# A minibinder against an actinomycete DM13 domain protein

The target is a DM13 domain-containing protein from Actinomycetes, and the sequence used here may represent just one domain of it.

Target sequence: MRIRNLTSVVLLTAALTLSACGSDDGDTSSTAESSTGATTSPSTGTSADTDTSTDTSTGERTGTFEGLNGKSVAGTVTVTADAVSLAGFSSDEGPDLHVYLTNGTDEAAVSAGKEVDAIAYDEASQSFTLDGIDPGSYTDVVIHCDKAKAVFGAAPLA

The site is made largely of loops, which contribute N69, K71, the E93–G94–P95 stretch and Y121. Helical segments add E107, K147 and A148, and strands add K149, A150 and F152.

The binder is a 90-residue miniprotein that faces this site with three strands and a loop.

Starting binder sequence: QYYNSKEGFFRALRNAQTPEEIIDLFERRMEYQRRNPDPDNMVRMEVYELKSGGFFFLAKDEKTGEELSIDAPVEDPNDRRRARELMRRQ

Folding the sequences together gives this model.
Amino acid sequence: MRIRNLTSVVLLTAALTLSACGSDDGDTSSTAESSTGATTSPSTGTSADTDTSTDTSTGERTGTFEGLNGKSVAGTVTVTADAVSLAGFSSDEGPDLHVYLTNGTDEAAVSAGKEVDAIAYDEASQSFTLDGIDPGSYTDVVIHCDKAKAVFGAAPLA
Amino acid sequence: QYYNSKEGFFRALRNAQTPEEIIDLFERRMEYQRRNPDPDNMVRMEVYELKSGGFFFLAKDEKTGEELSIDAPVEDPNDRRRARELMRRQ
């Protein structure tokens, strides 16, 4: 699942008219990804990722990313006592993206939160060790561009 | 000038059709803000060159939280030079 995001843009030009999106807003036919039966579930629903999500509850939490502030971020995250793992991940490109554990999704929450590691915007599977970080008191995972001080997206943990 | 207000500037950015329009807006707005400092009419603007070769443009009104960012390819060499100059000015 995969590729479609990057190139789907219909069309090239779209890249520039992000702001013009407002003009073609409201078009369901432009709900691009649906052009296929996008399916949330079984991306590569195989193995690797699923195992992490099965265990449960007290020691393991999961979330699904949503873009914020006009950006696109997709995929899921699993947080255990010792790792943060991204699956099916993609994001708009930024110059300096990091993943954080936070309580809230604005800049103040990122500032008060805990930086975990730098991430790649275009690698679907990424995993980061939580050395010395206790994830249990955080409610969200946030993708943040540190240089620009901009939140790209977040996944509330459940 | 429509970009003298924050609202007009953001509207123009949302409607920009080409990288050079974005660059031109950033150049004009940065100069306007430098000459007319007004805490109630400030937009934070950031420009970065991306590994893919494109540029990342961010505009944020820290008072209201309004934010717009655009990553766009910039192919024309003069436009690339102008974008890099904006990067240095931030």

All structures and changes in binding described here are computed predictions, not laboratory measurements. Each trial makes one swap in the binder and compares the result with the working design, the best one up to that point.

## Trial 1: F56H

The binder is altered by F56H, and its predicted grip on the target is greatly loosened. F56, on the binder's second strand, rests against the target's P95 and F152. With histidine there, the prediction cannot place the binder on the target with any confidence.

Proline and phenylalanine offer nonpolar rings, which are natural partners for a phenyl group. Histidine is smaller and more polar, and its nitrogens are costly to bury without hydrogen-bond partners, so it probably cannot fill the same role. F56 stays.

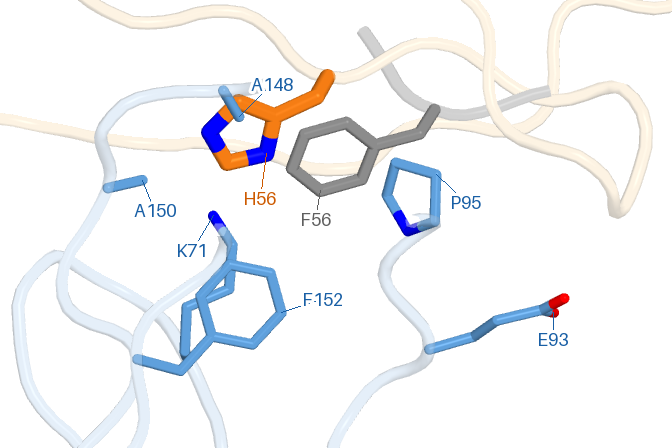
F56H near the target's K71, P95, A148 and F152, with the old side chain in gray, the new one in orange and target residues in blue. These views use one predicted model apiece and draw its polar contacts as dashes; the text follows the consensus of the predictions, so the two can differ.

## Trial 2: E46Q

Set against the working design, E46Q comes out positive for predicted binding. E46, on the binder's first strand, only grazes the target's K147 and A148. Glutamine donates a hydrogen bond to the backbone of K147 and lies against A148, and the binder settles into a different position.

The two side chains are nearly the same shape, but a charged carboxylate can only accept hydrogen bonds, while an amide can also donate them. That ability probably suits the backbone carbonyls in this part of the target. E46Q is carried forward.

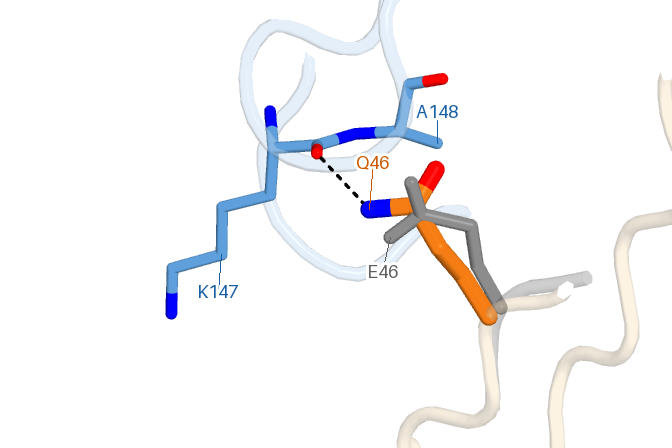
E46Q beside the target's K147 and A148.

## Trial 3: R44Y

If we introduce R44Y, what we see is much looser predicted binding. R44, also on the first strand, hydrogen-bonds to the backbone of the target's A148. Tyrosine finds no lasting contact, the binder moves, and its Q46 loses the bond to the target's K147 backbone.

Arginine carries several donors at the end of a long, flexible chain, and a rigid ring with one hydroxyl apparently cannot reach the same spot. R44 is retained.

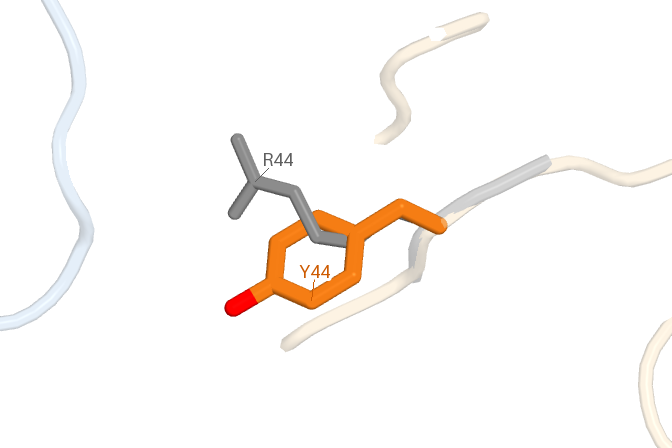
R44Y, with the old binder overlaid on the new pose and no target residue near enough to draw.

## Trial 4: R44S

The R44S variant is predicted to bind more weakly than the working design, though the drop is smaller than with tyrosine. Serine likewise gives up the bond to the target's A148 backbone and makes no replacement. Again the binder moves, and its Q46 lets go of the target's K147.

Since a large and a small substitute lose the same two bonds, the missing arginine is the likely common cause. It seems to hold this end of the strand where Q46 can engage. The working design keeps R44.

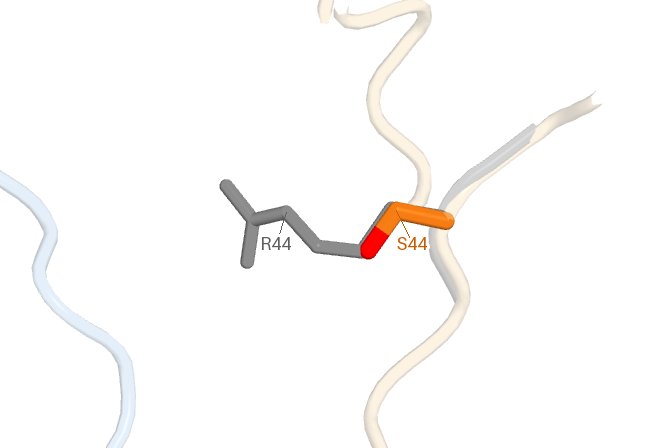
R44S, with the old binder superimposed on the new pose and no target residue within drawing range.

## Trial 5: D71S

With D71S, the binder's predicted grip is tightened. The binder's D71, on its third strand, sits close to the target's D92, bringing two negative charges together. Serine removes that pairing and forms a hydrogen bond to the backbone of the target's E93.

A small, neutral hydroxyl is a sensible match for this acidic loop. Relief of repulsion and the new bond may both contribute, and this swap cannot separate them. D71S joins E46Q in the working design.

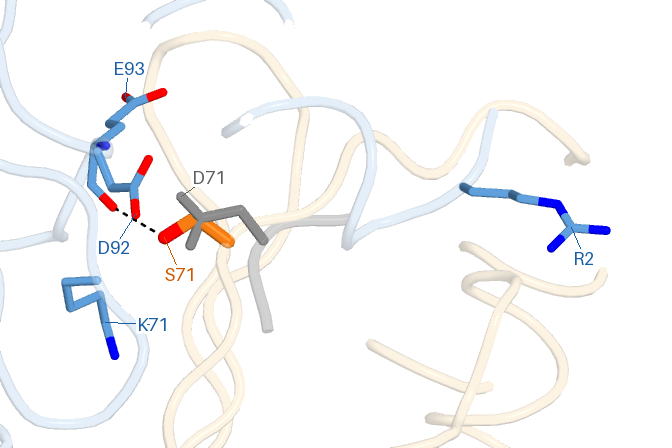
D71S with the target's R2, K71, D92 and E93.

## Trial 6: S69Y

For S69Y, the computed outcome is strongly negative for binding. The binder's S69, on the third strand, hydrogen-bonds to the target's K71 through both its backbone and its side chain. Tyrosine keeps the backbone bond but trades the other for contact with the target's K71 and A150.

The effects spread. The binder's L58 gains contact with the target's A148, but its R44 and Y48 lose their hold on that residue, and its E67 leaves the target's N69. The lost side-chain bond and the bulk of the ring probably both count against the swap. S69 stays.

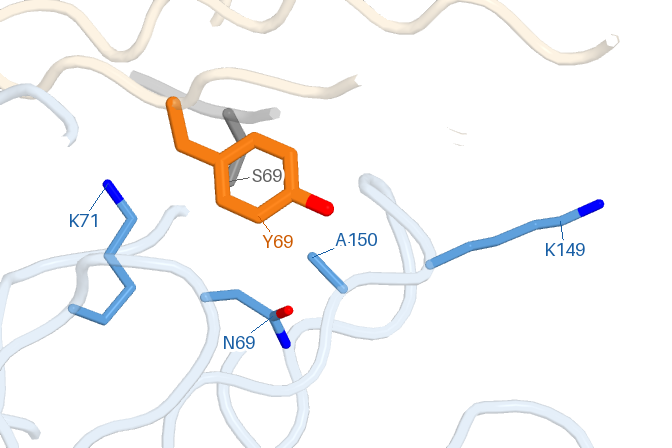
S69Y among the target's N69, K71, K149 and A150.

## Trial 7: T18F

Introducing T18F leaves predicted binding about steady. T18 lies in a binder loop and only brushes the target's I3, outside the main site. Phenylalanine makes no persistent contact, although the binder's placement changes. A larger nonpolar side chain seems to offer little without a surface to rest on, and the swap is not adopted.

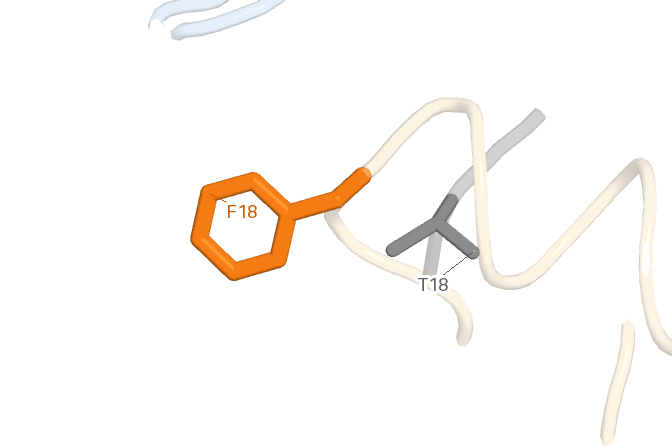
T18F, with no target residue close enough to be shown.

## Trial 8: S69A

Compared with the working design, the S69A variant is predicted to bind far more weakly. Alanine at binder position 69 still touches the target's K71, but both of serine's hydrogen bonds to that residue disappear and the binder repositions. The binder's E67 picks up a salt bridge to the same lysine, which does not make up the loss.

Alanine is just serine without its hydroxyl, so crowding cannot be the explanation. Tyrosine and alanine both lose the side-chain bond, suggesting that this position needs a hydroxyl held close to the strand. S69 remains.

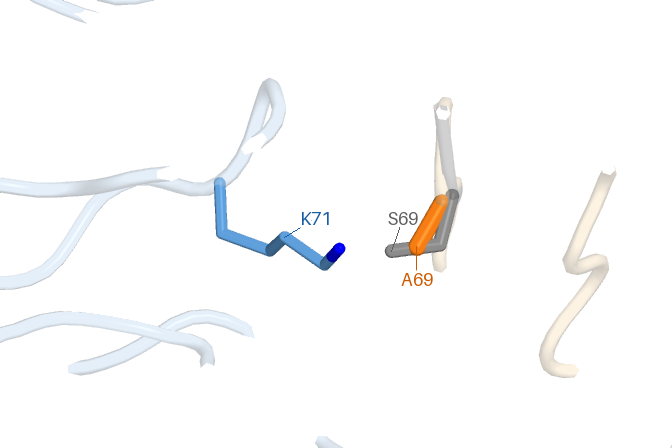
S69A beside the target's K71, with the old binder overlaid on the new pose.

## Trial 9: N15K

The binder is altered by N15K, and its predicted grip is kept much as it was. Position 15 is in the binder's first helix, where neither asparagine nor lysine makes lasting contact with the target. The added positive charge appears to have no partner, and N15 is kept.

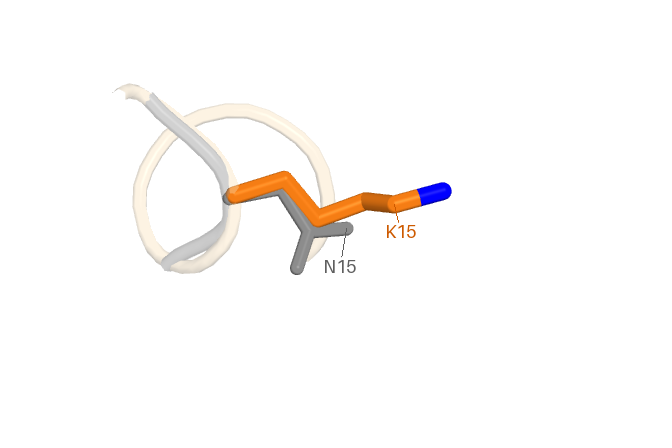
N15K, with the old binder laid over the new pose and no target residue near enough to draw.

## Trial 10: N15P

Computed against the working design, N15P is flat for binding. Like the asparagine it replaces, proline does not engage the target in any sustained way, though the binder sits differently.

Proline lacks a backbone NH and often disrupts helices, so the flat result suggests that the interface depends little on this spot. It does not show that the fold would be equally stable. The working design is unchanged.

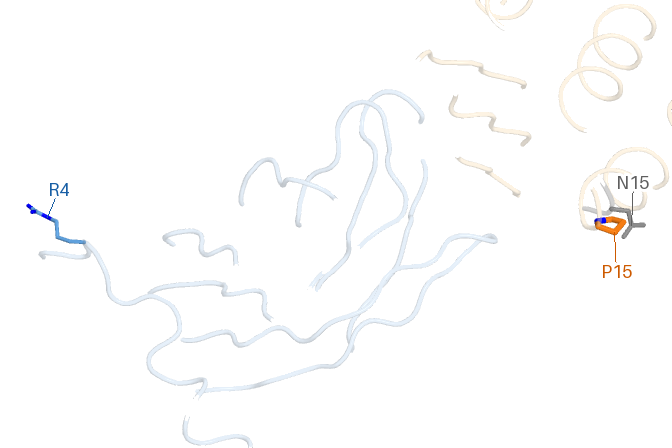
N15P with the target's R4.

## Trial 11: L58H

If we introduce L58H, predicted binding becomes looser. L58, on the binder's second strand, makes only glancing contact with the target's A148 and A150. Histidine presses against both and hydrogen-bonds to the A148 backbone, while the binder's Y48 loses contact with A148.

The new contacts look favorable and do not by themselves explain the decline. Possibly the cost of burying a polar ring beside two methyl groups exceeds what the bond returns. L58 stays.

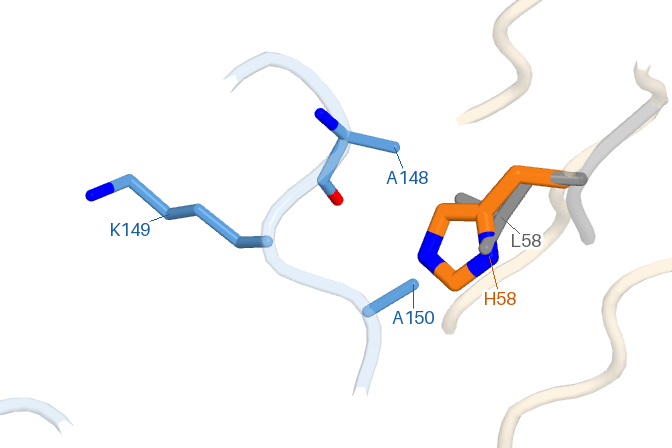
L58H next to the target's A148, K149 and A150.

## Trial 12: L50Y

The L50Y variant is expected to bind much more weakly than the working design. L50, on the binder's first strand, lies along the target's E93, G94 and P95. Tyrosine keeps those contacts and adds a hydrogen bond to the E93 backbone, but the binder's K51 and S52 both lose their backbone bonds to E93.

The larger ring probably prevents the adjoining binder loop from seating, so one new bond comes at the price of established ones. L50 is retained.

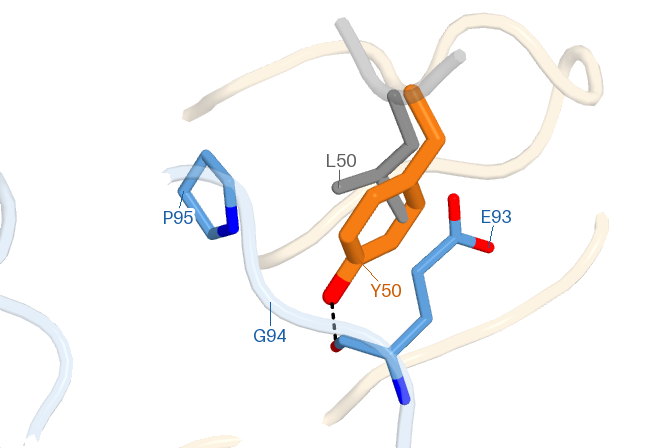
L50Y against the target's E93, G94 and P95.

## Trial 13: L50H

With L50H, the binder's predicted grip is sharply loosened. Histidine also hydrogen-bonds to the backbone of the target's E93 and touches E93 and G94, but it loses leucine's contact with P95, and the binder is displaced.

Both substitutes at position 50 gain a hydrogen bond, and both fare much worse. The likely reason is that a branched aliphatic side chain fits this glycine–proline surface better than a flat ring bearing polar atoms. The working design keeps L50.

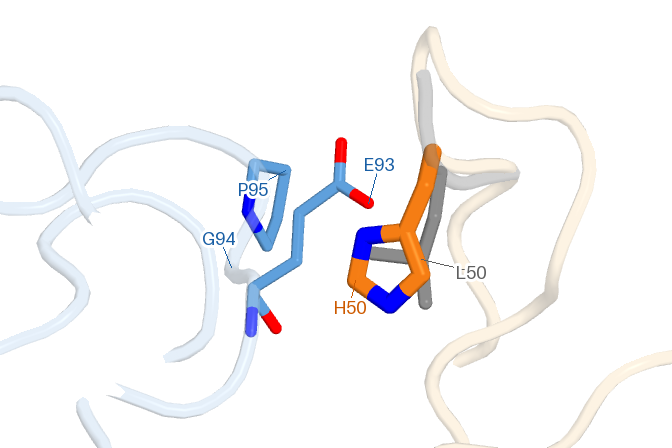
L50H with the target's E93, G94 and P95, the old binder being overlaid on the new pose.

## Trial 14: Q46R

The computed outcome of Q46R is negative for binding. In this comparison the binder's Q46 only skims the target's K147 and A148, so its hydrogen bond is not present in every model. Arginine makes no lasting contact, the binder moves, and its R44 loses the bond to the target's A148 backbone.

A second long cation beside R44, facing the target's K147 and K149, may be unfavorable in both size and charge. Of the three residues tried here, the neutral amide does best, and Q46 stays.

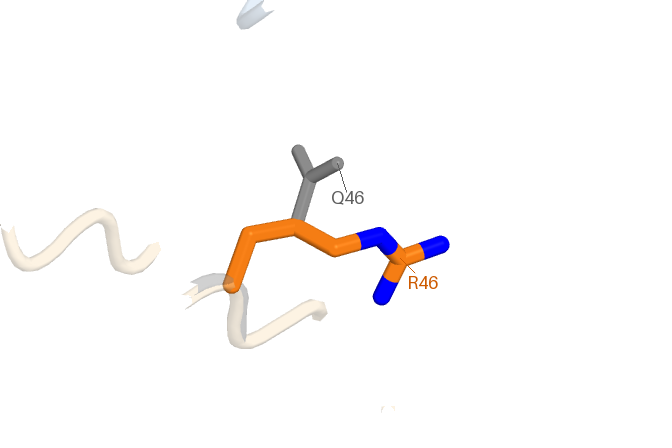
Q46R, with the old binder superimposed on the new pose and no target residue close enough to draw.

## Trial 15: L68F

Introducing L68F gives tighter predicted binding. L68, on the binder's third strand, lightly brushes the target's N69 and G70, and phenylalanine has no sustained contact with the target at all.

The contacts do not explain this gain. Side chains alternate sides along a strand, so the ring may fill space within the binder and steady its neighbors E67 and S69, but that is conjecture. L68F is carried forward.

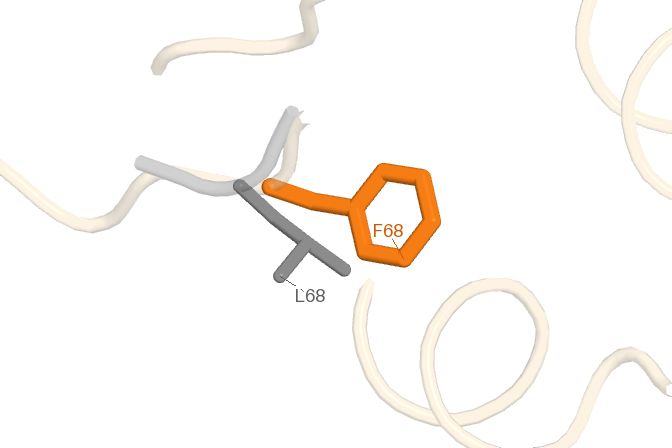
L68F, with no target residue near enough to be shown.

## The final design

The best design overall is E46Q/L68F/D71S. It is predicted to bind far better than the starting binder, and its interface is modelled with confidence.

Final binder sequence: QYYNSKEGFFRALRNAQTPEEIIDLFERRMEYQRRNPDPDNMVRMQVYELKSGGFFFLAKDEKTGEEFSISAPVEDPNDRRRARELMRRQ

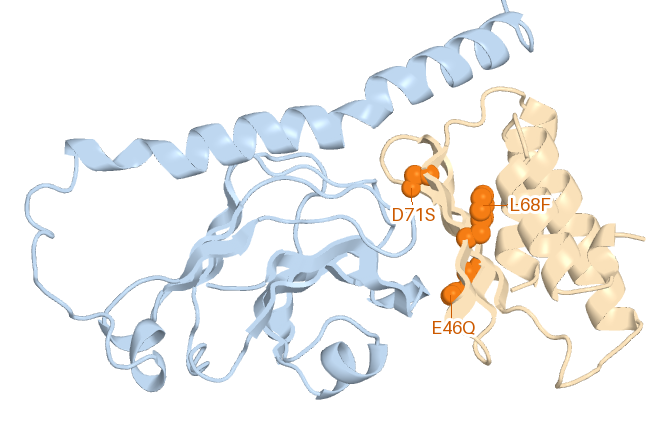
The whole final complex, with the target in pale blue, the binder in pale orange and the side chains changed by E46Q/L68F/D71S as orange spheres.

## What this target wants from a binder

The predictions favor a nonpolar center over the target's P95. The binder's F56 contacts the target's P95, F152, K71 and A148, and its L50 covers the target's E93–P95 stretch. Its Y48, never varied, also rests on P95 and bonds to the target's K147 backbone.

Around that center, they favor well-placed hydrogen bonds. On one side, the binder needs a long donor, R44, and a neutral amide, Q46, to reach the backbone of the target's A148 and K147. On the other, the binder's K51, S52 and S71 hold the target's E93, with the small, uncharged S71 suiting the acidic surroundings. The target's K71 calls for a short hydroxyl side chain at binder position 69 and also forms a salt bridge with the binder's E67. Phenylalanine is preferred at binder position 68 for reasons that remain unclear, while the swaps at 15 and 18 make little difference.

In the binder, the predictions argue against polar rings at 50, 56 and 58, a charge of either sign at 46, an acid at 71, and replacing R44 or S69. A new hydrogen bond is a poor bargain here if it disturbs the packing or the bonds already in place.